# Designing a minibinder against a putative redox protein

The target is the putative redox protein, regulator of disulfide bond formation, from Desulfomonile tiedjei.

Target sequence: MDKAGLTALKPKRVIDARWTPCPGPLLEAKDGIGHLKEGDVLEIRSHDPGAPGDISAWARKTGHEFLGFITSQGCDRIFIRKKNHL

Starting binder sequence: SQEEEDRIRMLRLSFLAAKKMLKEDPEVLREFKRALRKNGLSFEDFLEALKIVEESESDEEFRRKGRRSLRKMRRIKDIWRKVMRKIIFDNV

Folding the sequences together gives this model.
């Protein structure tokens, strides 16, 4: 998904993990997505440069959809969509 | 720059969080030590970096005292991240 599409998303939940060190952002994504319904979007905000890759890989492994991320001023806004696969 | 300052703060926080989790879970400690050795590092390297973090009262003092060790500290943080990622992925 491109930046325009990501910017237009309306996340059901936004988690601010900007000052949460590893493995915090990944754990917040796991916990947060568990409270969502199929199709809902979760946004995680992080300063950890490893977080987009970790969350992307985790979403793929667990059957959720990684939509992308936007980087601005050293902060990543990471977007995943809840899927009830399995 | 602000981005560099944010990276320094996150590096300090990462070492403190790792210390806490390593003290709480012997399996995490064992896996972290193993991962360090596989990468040509030792737990002593982690402890030396942690000492600088704990002796520093600010992000600026940490950057100054740790200047020549920053590359190694970032390597240790990356190893820690991969260890925790693997443990979390294995418990899905």
């Amino acid at each position: 998904m491109d930046k325009a599409g990501l910017t237009a998303l309306k996340p059901k939940r936004v988690i601010d993990a900007r000052w949460t060190p590893c493995p915090g952002p990944l754990l917040e994504a796991k916990d947060g997505i568990g409270h969502l319904k199929e199709g809902d979007v979760l946004e995680i905000r992080s300063h950890d440069p490893g977080a987009p890759g970790d969350i992307s890989a985790w979403a793929r492994k667990t059957g959720h959809e990684f939509l992308g991320f936007i980087t601005s001023q050293g902060c990543d806004r990471i977007f995943i969509r809840k899927k009830n696969h399995l | 720059s602000q981005e560099e300052e944010d990276r320094i703060r996150m590096l300090r926080l990462s070492f403190l969080a790792a210390k806490k989790m390593l003290k709480e879970d012997p399996e995490v400690l064992r896996e972290f030590k193993r991962a360090l050795r596989k990468n040509g590092l030792s737990f002593e390297d982690f402890l030396e970096a942690l000492k600088i973090v704990e002796e520093s009262e600010s992000d600026e003092e940490f950057r100054r005292k740790g200047r020549r060790s920053l590359r190694k500290m970032r390597r240790i943080k990356d190893i820690w991240r991969k260890v925790m990622r693997k443990i979390i992925f294995d418990n899905v």

Every structure and effect described here comes from computation, not from experiment.

## Around the target's Cys22 and Asp54

With the starting design as the reference, what happens when the binder's Trp80, in helix 4, is swapped to Val?

Predicted binding is greatly reduced. Trp80 rests on the target's Cys22 and hydrogen-bonds to its backbone, while the variant cannot be placed reliably on the target. Valine is much smaller and has no side-chain donor, so it probably does neither job.

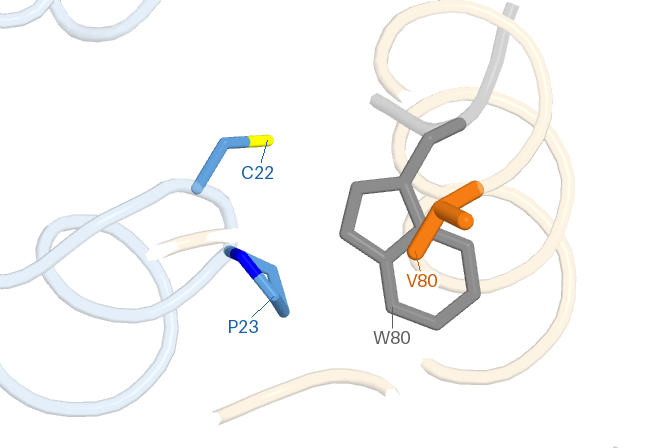
Trp80 to Val, with the old side chain in gray, the new one in orange and the target's Cys22 and Pro23 in blue. The close-ups each come from a single predicted structure, whose polar contacts are dashed; the text follows the consensus of the predictions, so the two can differ.

What about Asp6 to Phe in helix 1, together with Arg81 to Lys and Arg85 to Gln in helix 4?

The combination underperforms badly in silico. In the reference, Asp6 lies against the target's Trp19, both arginines form salt bridges with target Asp54, and Arg81 also touches target Cys22 and Gly50. The variant has no dependable pose. Weaker charge pairing is a plausible cause, though this round isolates no single swap.

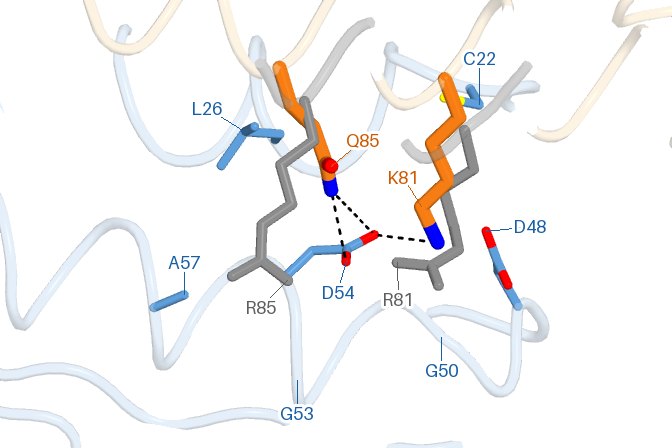
Arg81 to Lys and Arg85 to Gln, with target residues including Cys22, Gly50 and Asp54.

How does Arg85 to Tyr fare alone?

It is computed to be unfavorable. Tyrosine still touches the target's Asp54 and reaches its Leu26, but the salt bridge is gone. Binder Arg81 also stops packing against target Asp54, and binder Phe89 against target Leu26. A neutral ring seems a poor substitute beside this carboxylate.

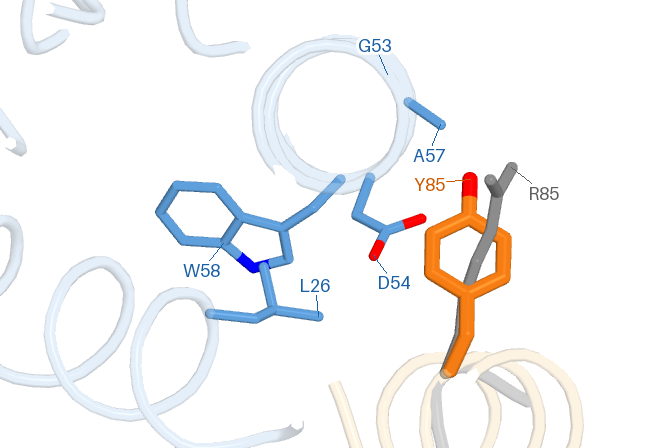
Arg85 to Tyr, with target residues including Leu26, Asp54 and Trp58.

## Helix 1 and the target's Trp19

Does Arg9 to Met, in helix 1, make a difference?

Yes, predicted binding is reduced. Both side chains lie against the target's Trp19, so the contacts do not explain the drop. One possibility is that the indole ring prefers arginine's flat, positively charged tip.

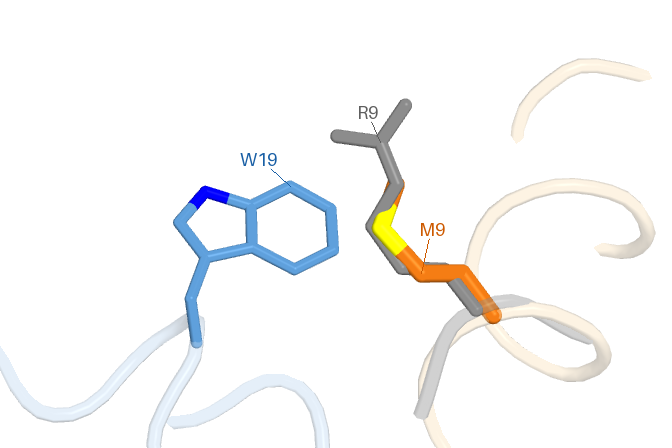
Arg9 to Met beside the target's Trp19.

What does reversing a charge in the same helix, Arg7 to Asp, do?

Predicted binding is essentially unchanged, and the swap is not kept. Neither residue has a lasting contact with the target. Binder Glu3 loses its packing and backbone hydrogen bond with target Gly74, and binder Arg81 its packing against target Asp54, at no apparent net cost.

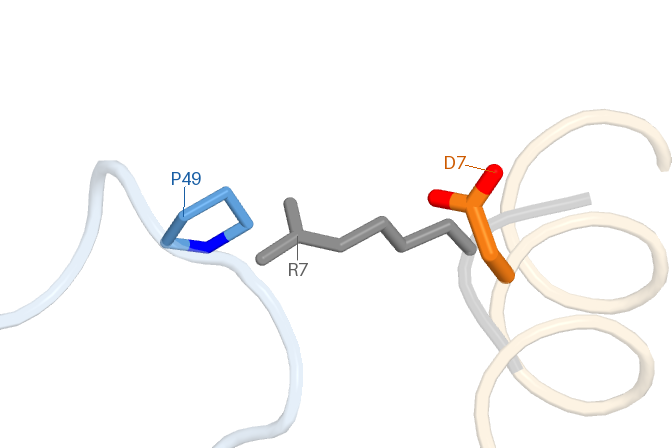
Arg7 to Asp, shown with the target's Pro49.

And Asp6 to Phe on its own?

It performs about as well as the reference in silico and is not adopted. Phenylalanine keeps the contact with the target's Trp19 and adds one with its His47. That tolerance suggests the earlier triple swap suffered from one or both of its arginine replacements.

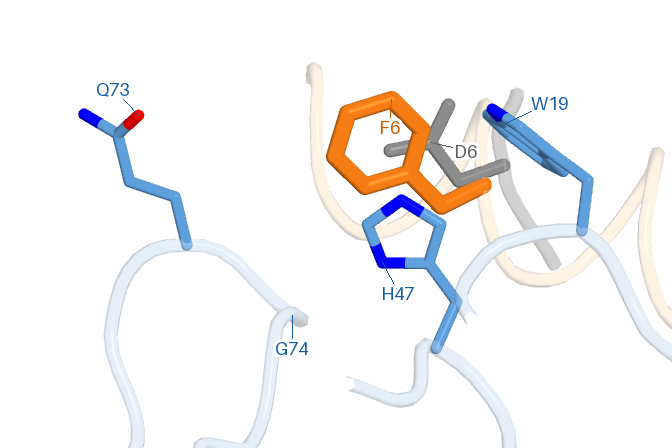
Asp6 to Phe with the target's Trp19, His47, Gln73 and Gly74.

## Helix 4 and the target's helices and loops

What comes of adding a hydroxyl near the end of helix 4, with Phe89 to Tyr?

The variant underperforms in silico. Either ring sits among the target's Leu26, Ala57, Trp58 and Lys61, and tyrosine adds a hydrogen bond to the backbone of target Asp54. In this largely nonpolar patch, the bond may not repay the cost of taking the hydroxyl out of water.

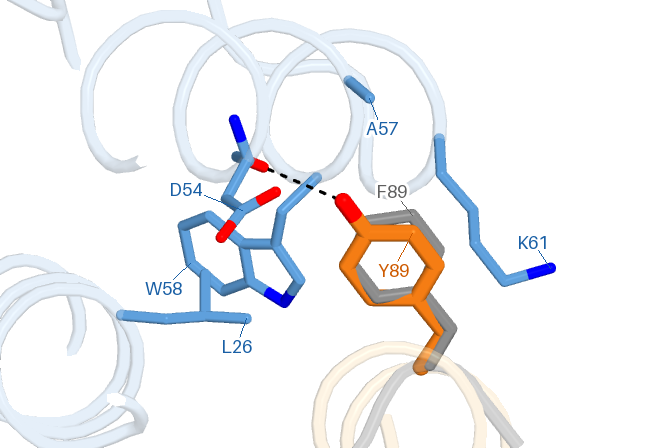
Phe89 to Tyr among the target's Leu26, Asp54, Ala57, Trp58 and Lys61.

How do Arg9 to Ala, Arg85 to Asn and Asn91 to Phe work together?

They are computed to be strongly unfavorable. Ala9 still touches the target's Trp19, and Asn85 has a hydrogen bond to target Asp54 in place of the salt bridge. Asn91 only grazes target Lys30, whereas Phe91 makes a backbone hydrogen bond with it. Losing the arginines may matter, but the round cannot divide the blame.

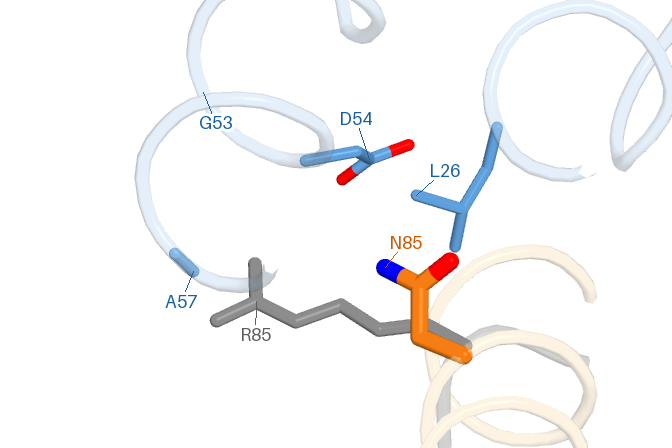
Arg85 to Asn with the target's Leu26, Gly53, Asp54 and Ala57.

What if Asp6 to Glu, Leu13 to Val and Trp80 to Phe are combined?

Predicted binding falls steeply, and no trustworthy complex emerges. The original residues touch the target's Trp19, Pro21 and Cys22, respectively. Each swap stays within its chemical family, yet phenylalanine, like valine at position 80, lacks tryptophan's hydrogen-bonding NH. That is a possible cause, although the other swaps may contribute.

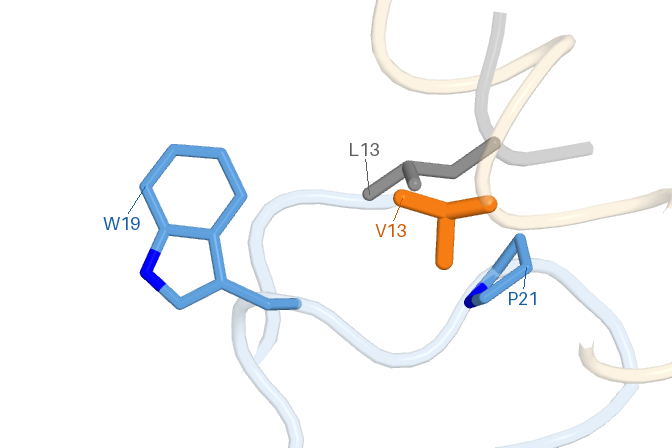
Leu13 to Val beside the target's Trp19 and Pro21.

Where does an aromatic set, Arg7 to Phe, Arg81 to Phe and Phe89 to Tyr, lead?

It underperforms by a wide margin in silico, leaving the binder's placement uncertain. Arg7 has no regular partner on the target, but replacing Arg81 removes a charge that pairs with target Asp54. That loss may compound the penalty already seen for binder Tyr89 alone.

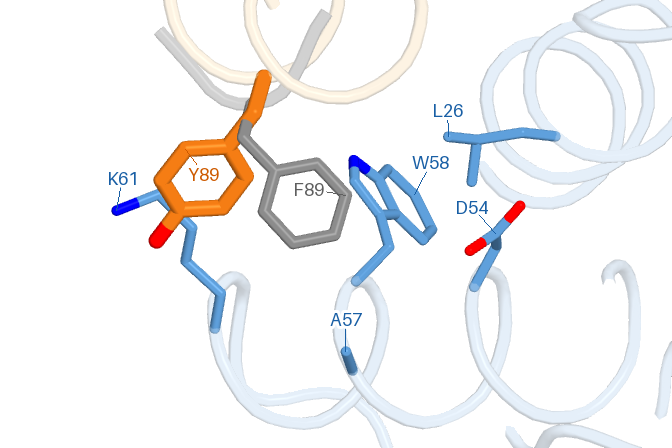
Phe89 to Tyr, with the variant laid onto the earlier design's pose, among the target's Leu26, Asp54, Ala57, Trp58 and Lys61.

What is the effect of Phe89 to Ile?

The swap is computed to be roughly neutral, so the reference keeps Phe89. Isoleucine no longer reaches the target's Leu26 but retains its Ala57, Trp58 and Lys61, while binder Arg81 gains a hydrogen bond to the backbone of target Gly50. Nonpolar character appears to matter more here than a ring.

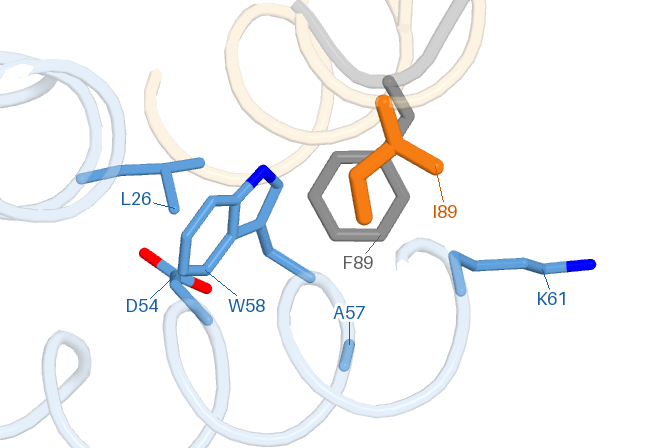
Phe89 to Ile among the target's Leu26, Asp54, Ala57, Trp58 and Lys61.

How does Arg85 to Lys, which keeps the charge, compare?

Predicted binding is reduced, even though lysine preserves both the packing and the salt bridge with the target's Asp54. Charge alone seems insufficient. Arginine's longer reach and broad hydrogen-bonding tip may suit this site, which would also fit the rounds with tyrosine, glutamine and asparagine.

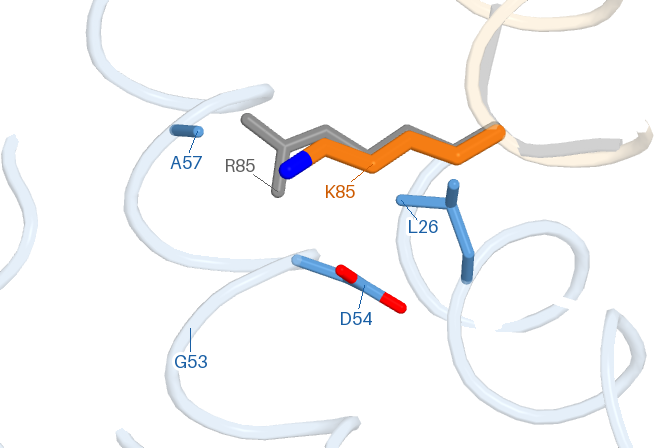
Arg85 to Lys with the target's Leu26, Gly53, Asp54 and Ala57.

What does Asn91 to Phe, at the end of helix 4, do by itself?

It is computed to be unfavorable. Old and new residues alike only brush the target's Lys30, and the backbone hydrogen bond seen in the triple swap is absent. The contacts offer no clear explanation.

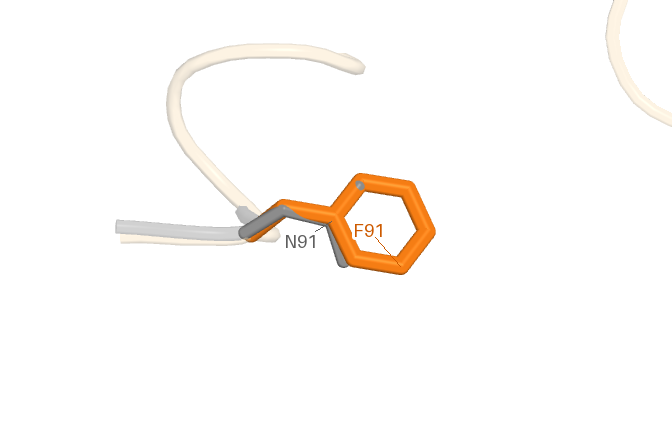
Asn91 to Phe, with no target residue close enough to be drawn.

## The target's Pro21 to Pro23 loop and the interface rim

What follows from Met84 to Ile in helix 4?

This design underperforms in silico. Both residues touch the target's Pro23, but in helix 1, binder Glu3 loses its hold on target Gly74 and binder Ala17 parts from target Pro21. Isoleucine branches near the backbone and may seat the binder differently from flexible methionine.

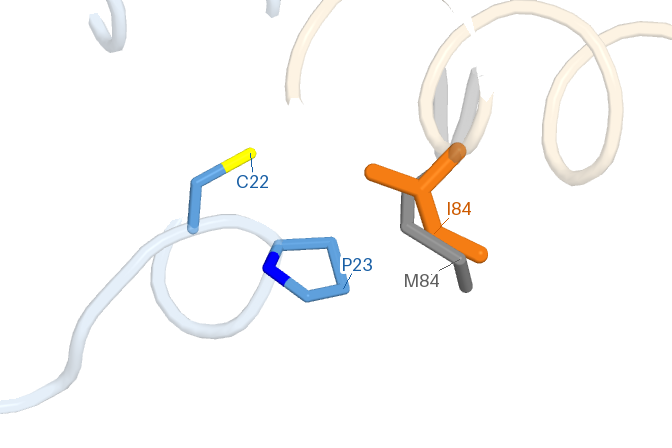
Met84 to Ile beside the target's Cys22 and Pro23.

How does the design respond to Ser14 to Asn in helix 1?

Predicted binding is improved, and this variant becomes the reference. Serine hardly reaches the target's Pro21 and Cys22, whereas asparagine rests on the proline and hydrogen-bonds to the cysteine's backbone. The longer polar side chain apparently outweighs the losses: binder Met10 and Leu13 leave target Pro21, and binder Trp80 gives up its own bond to target Cys22.

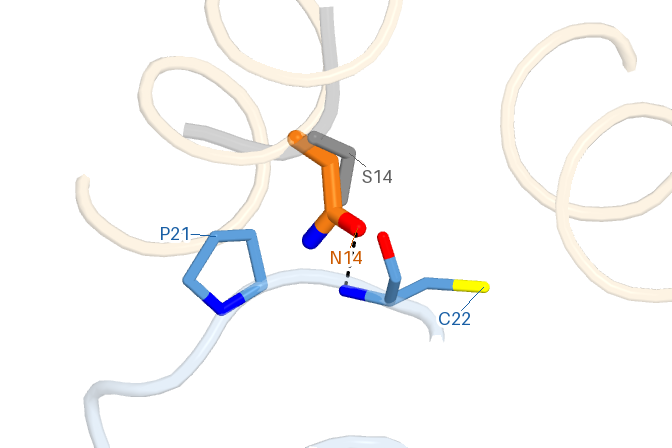
Ser14 to Asn beside the target's Pro21 and Cys22.

With Asn14 in place, what about Val92 to Gln at the binder's C-terminus?

It outperforms the reference in silico and is carried forward. Valine touches the target's Lys61 and Thr62, and glutamine only the lysine, so added contact is not the reason. A polar side chain may simply suit this chain end beside polar target residues.

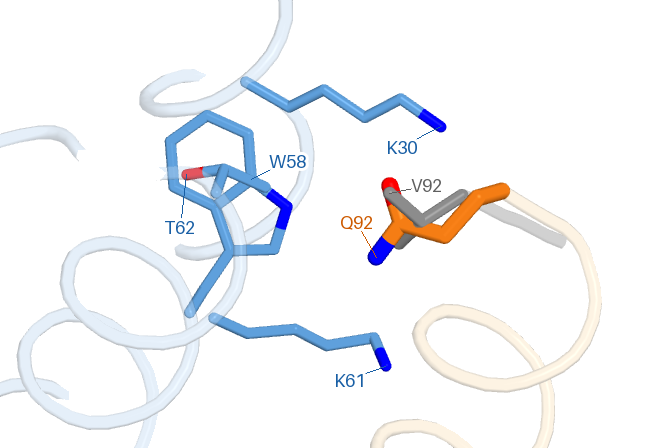
Val92 to Gln with the target's Lys30, Trp58, Lys61 and Thr62.

What does a larger side chain in helix 1, Ala17 to Phe, bring?

The swap is computed to be unfavorable and is dropped. Alanine touches only the target's Pro21, while phenylalanine also covers its Cys22 and Pro23. Binder Met10, Leu13 and Trp80 regain their lost contacts, but binder Lys77 loses its salt bridge with target Asp48. The ring may crowd the loop, though the contacts do not settle this.

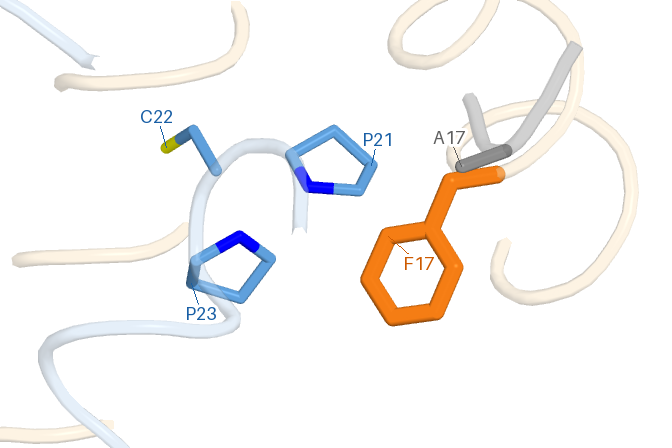
Ala17 to Phe with the target's Pro21, Cys22 and Pro23.

What results from Ala18 to Ile in helix 1, with Arg68 to Lys and Lys77 to Ala in helix 4?

Together they improve predicted binding, and all three enter the reference. Positions 18 and 68 make no persistent target contact before or after, and Ala77 gives up the salt bridge with target Asp48, which therefore looks dispensable. Binder Met10 and Leu13 return to target Pro21 as binder Ala17 leaves it, and binder Trp80 again bonds to the backbone of target Cys22. The benefit may be an indirect change in fit, and no one swap can be credited.

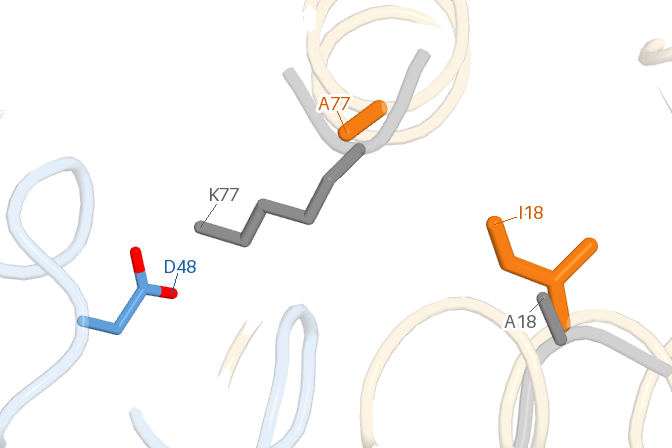
Lys77 to Ala and Ala18 to Ile, shown with the target's Asp48.

How do Arg81 to Glu, Arg85 to Ile and Ile88 to Gln, all in helix 4, perform?

Predicted binding is sharply reduced, with no credible pose, and the reference stands. In that reference, Arg81 pairs with the target's Asp48 and Asp54, Arg85 with its Asp54 and Gly53 backbone, and Ile88 nestles against its Pro23, Leu26 and Leu27. An acid facing acids, a lost salt bridge and an amide on a nonpolar patch could each contribute.

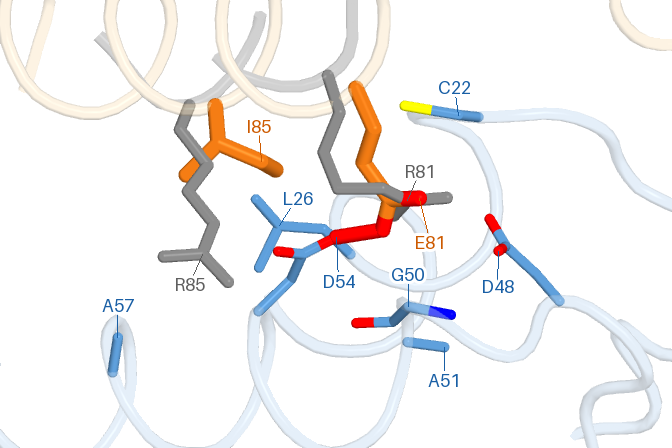
Arg81 to Glu and Arg85 to Ile, with target residues including Cys22, Asp48 and Asp54.

## The whole interface

The best design carries Ser14 to Asn, Ala18 to Ile, Arg68 to Lys, Lys77 to Ala and Val92 to Gln. It far outperforms the start in silico, and its interface is predicted with confidence.

Final binder sequence: SQEEEDRIRMLRLNFLAIKKMLKEDPEVLREFKRALRKNGLSFEDFLEALKIVEESESDEEFRRKGRKSLRKMRRIADIWRKVMRKIIFDNQ

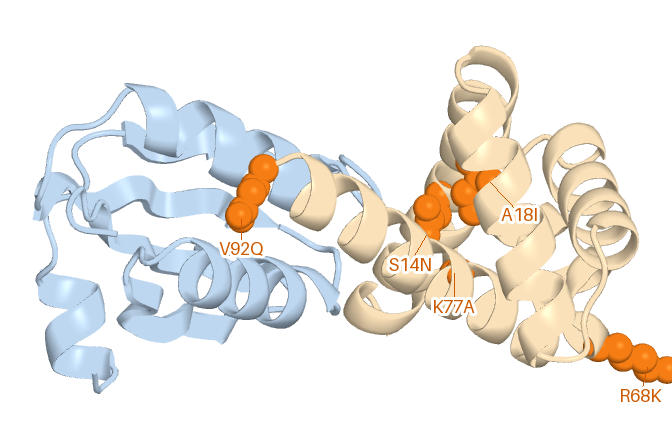
The final complex, with the target in pale blue, the binder in pale orange and the side chains that differ from the start as orange spheres.

What does this target want from a binder?

The predictions favor a binder that combines packing and hydrogen bonding at the target's Pro21 to Pro23 loop. The binder's Asn14 and Trp80 bond to the backbone of target Cys22, while its Met10, Leu13, Met21, Met84 and Ile88 cover the flanking prolines. They also favor arginines at binder positions 81 and 85, facing the target's Asp54. The case is clearest at 85, where even lysine falls short, since 81 changes only alongside other positions.

Elsewhere on the binder, the predictions favor arginine at 9 against target Trp19, nonpolar phenylalanine or isoleucine at 89, and glutamine over valine at 92. Positions 6 and 7 tolerate the single swaps tried, and 77 need not be charged. The predictions argue against shrinking Trp80, replacing the arginines that face target Asp54, and placing isoleucine at 84, tyrosine at 89 or phenylalanine at 17 or 91, even where such a swap adds a contact.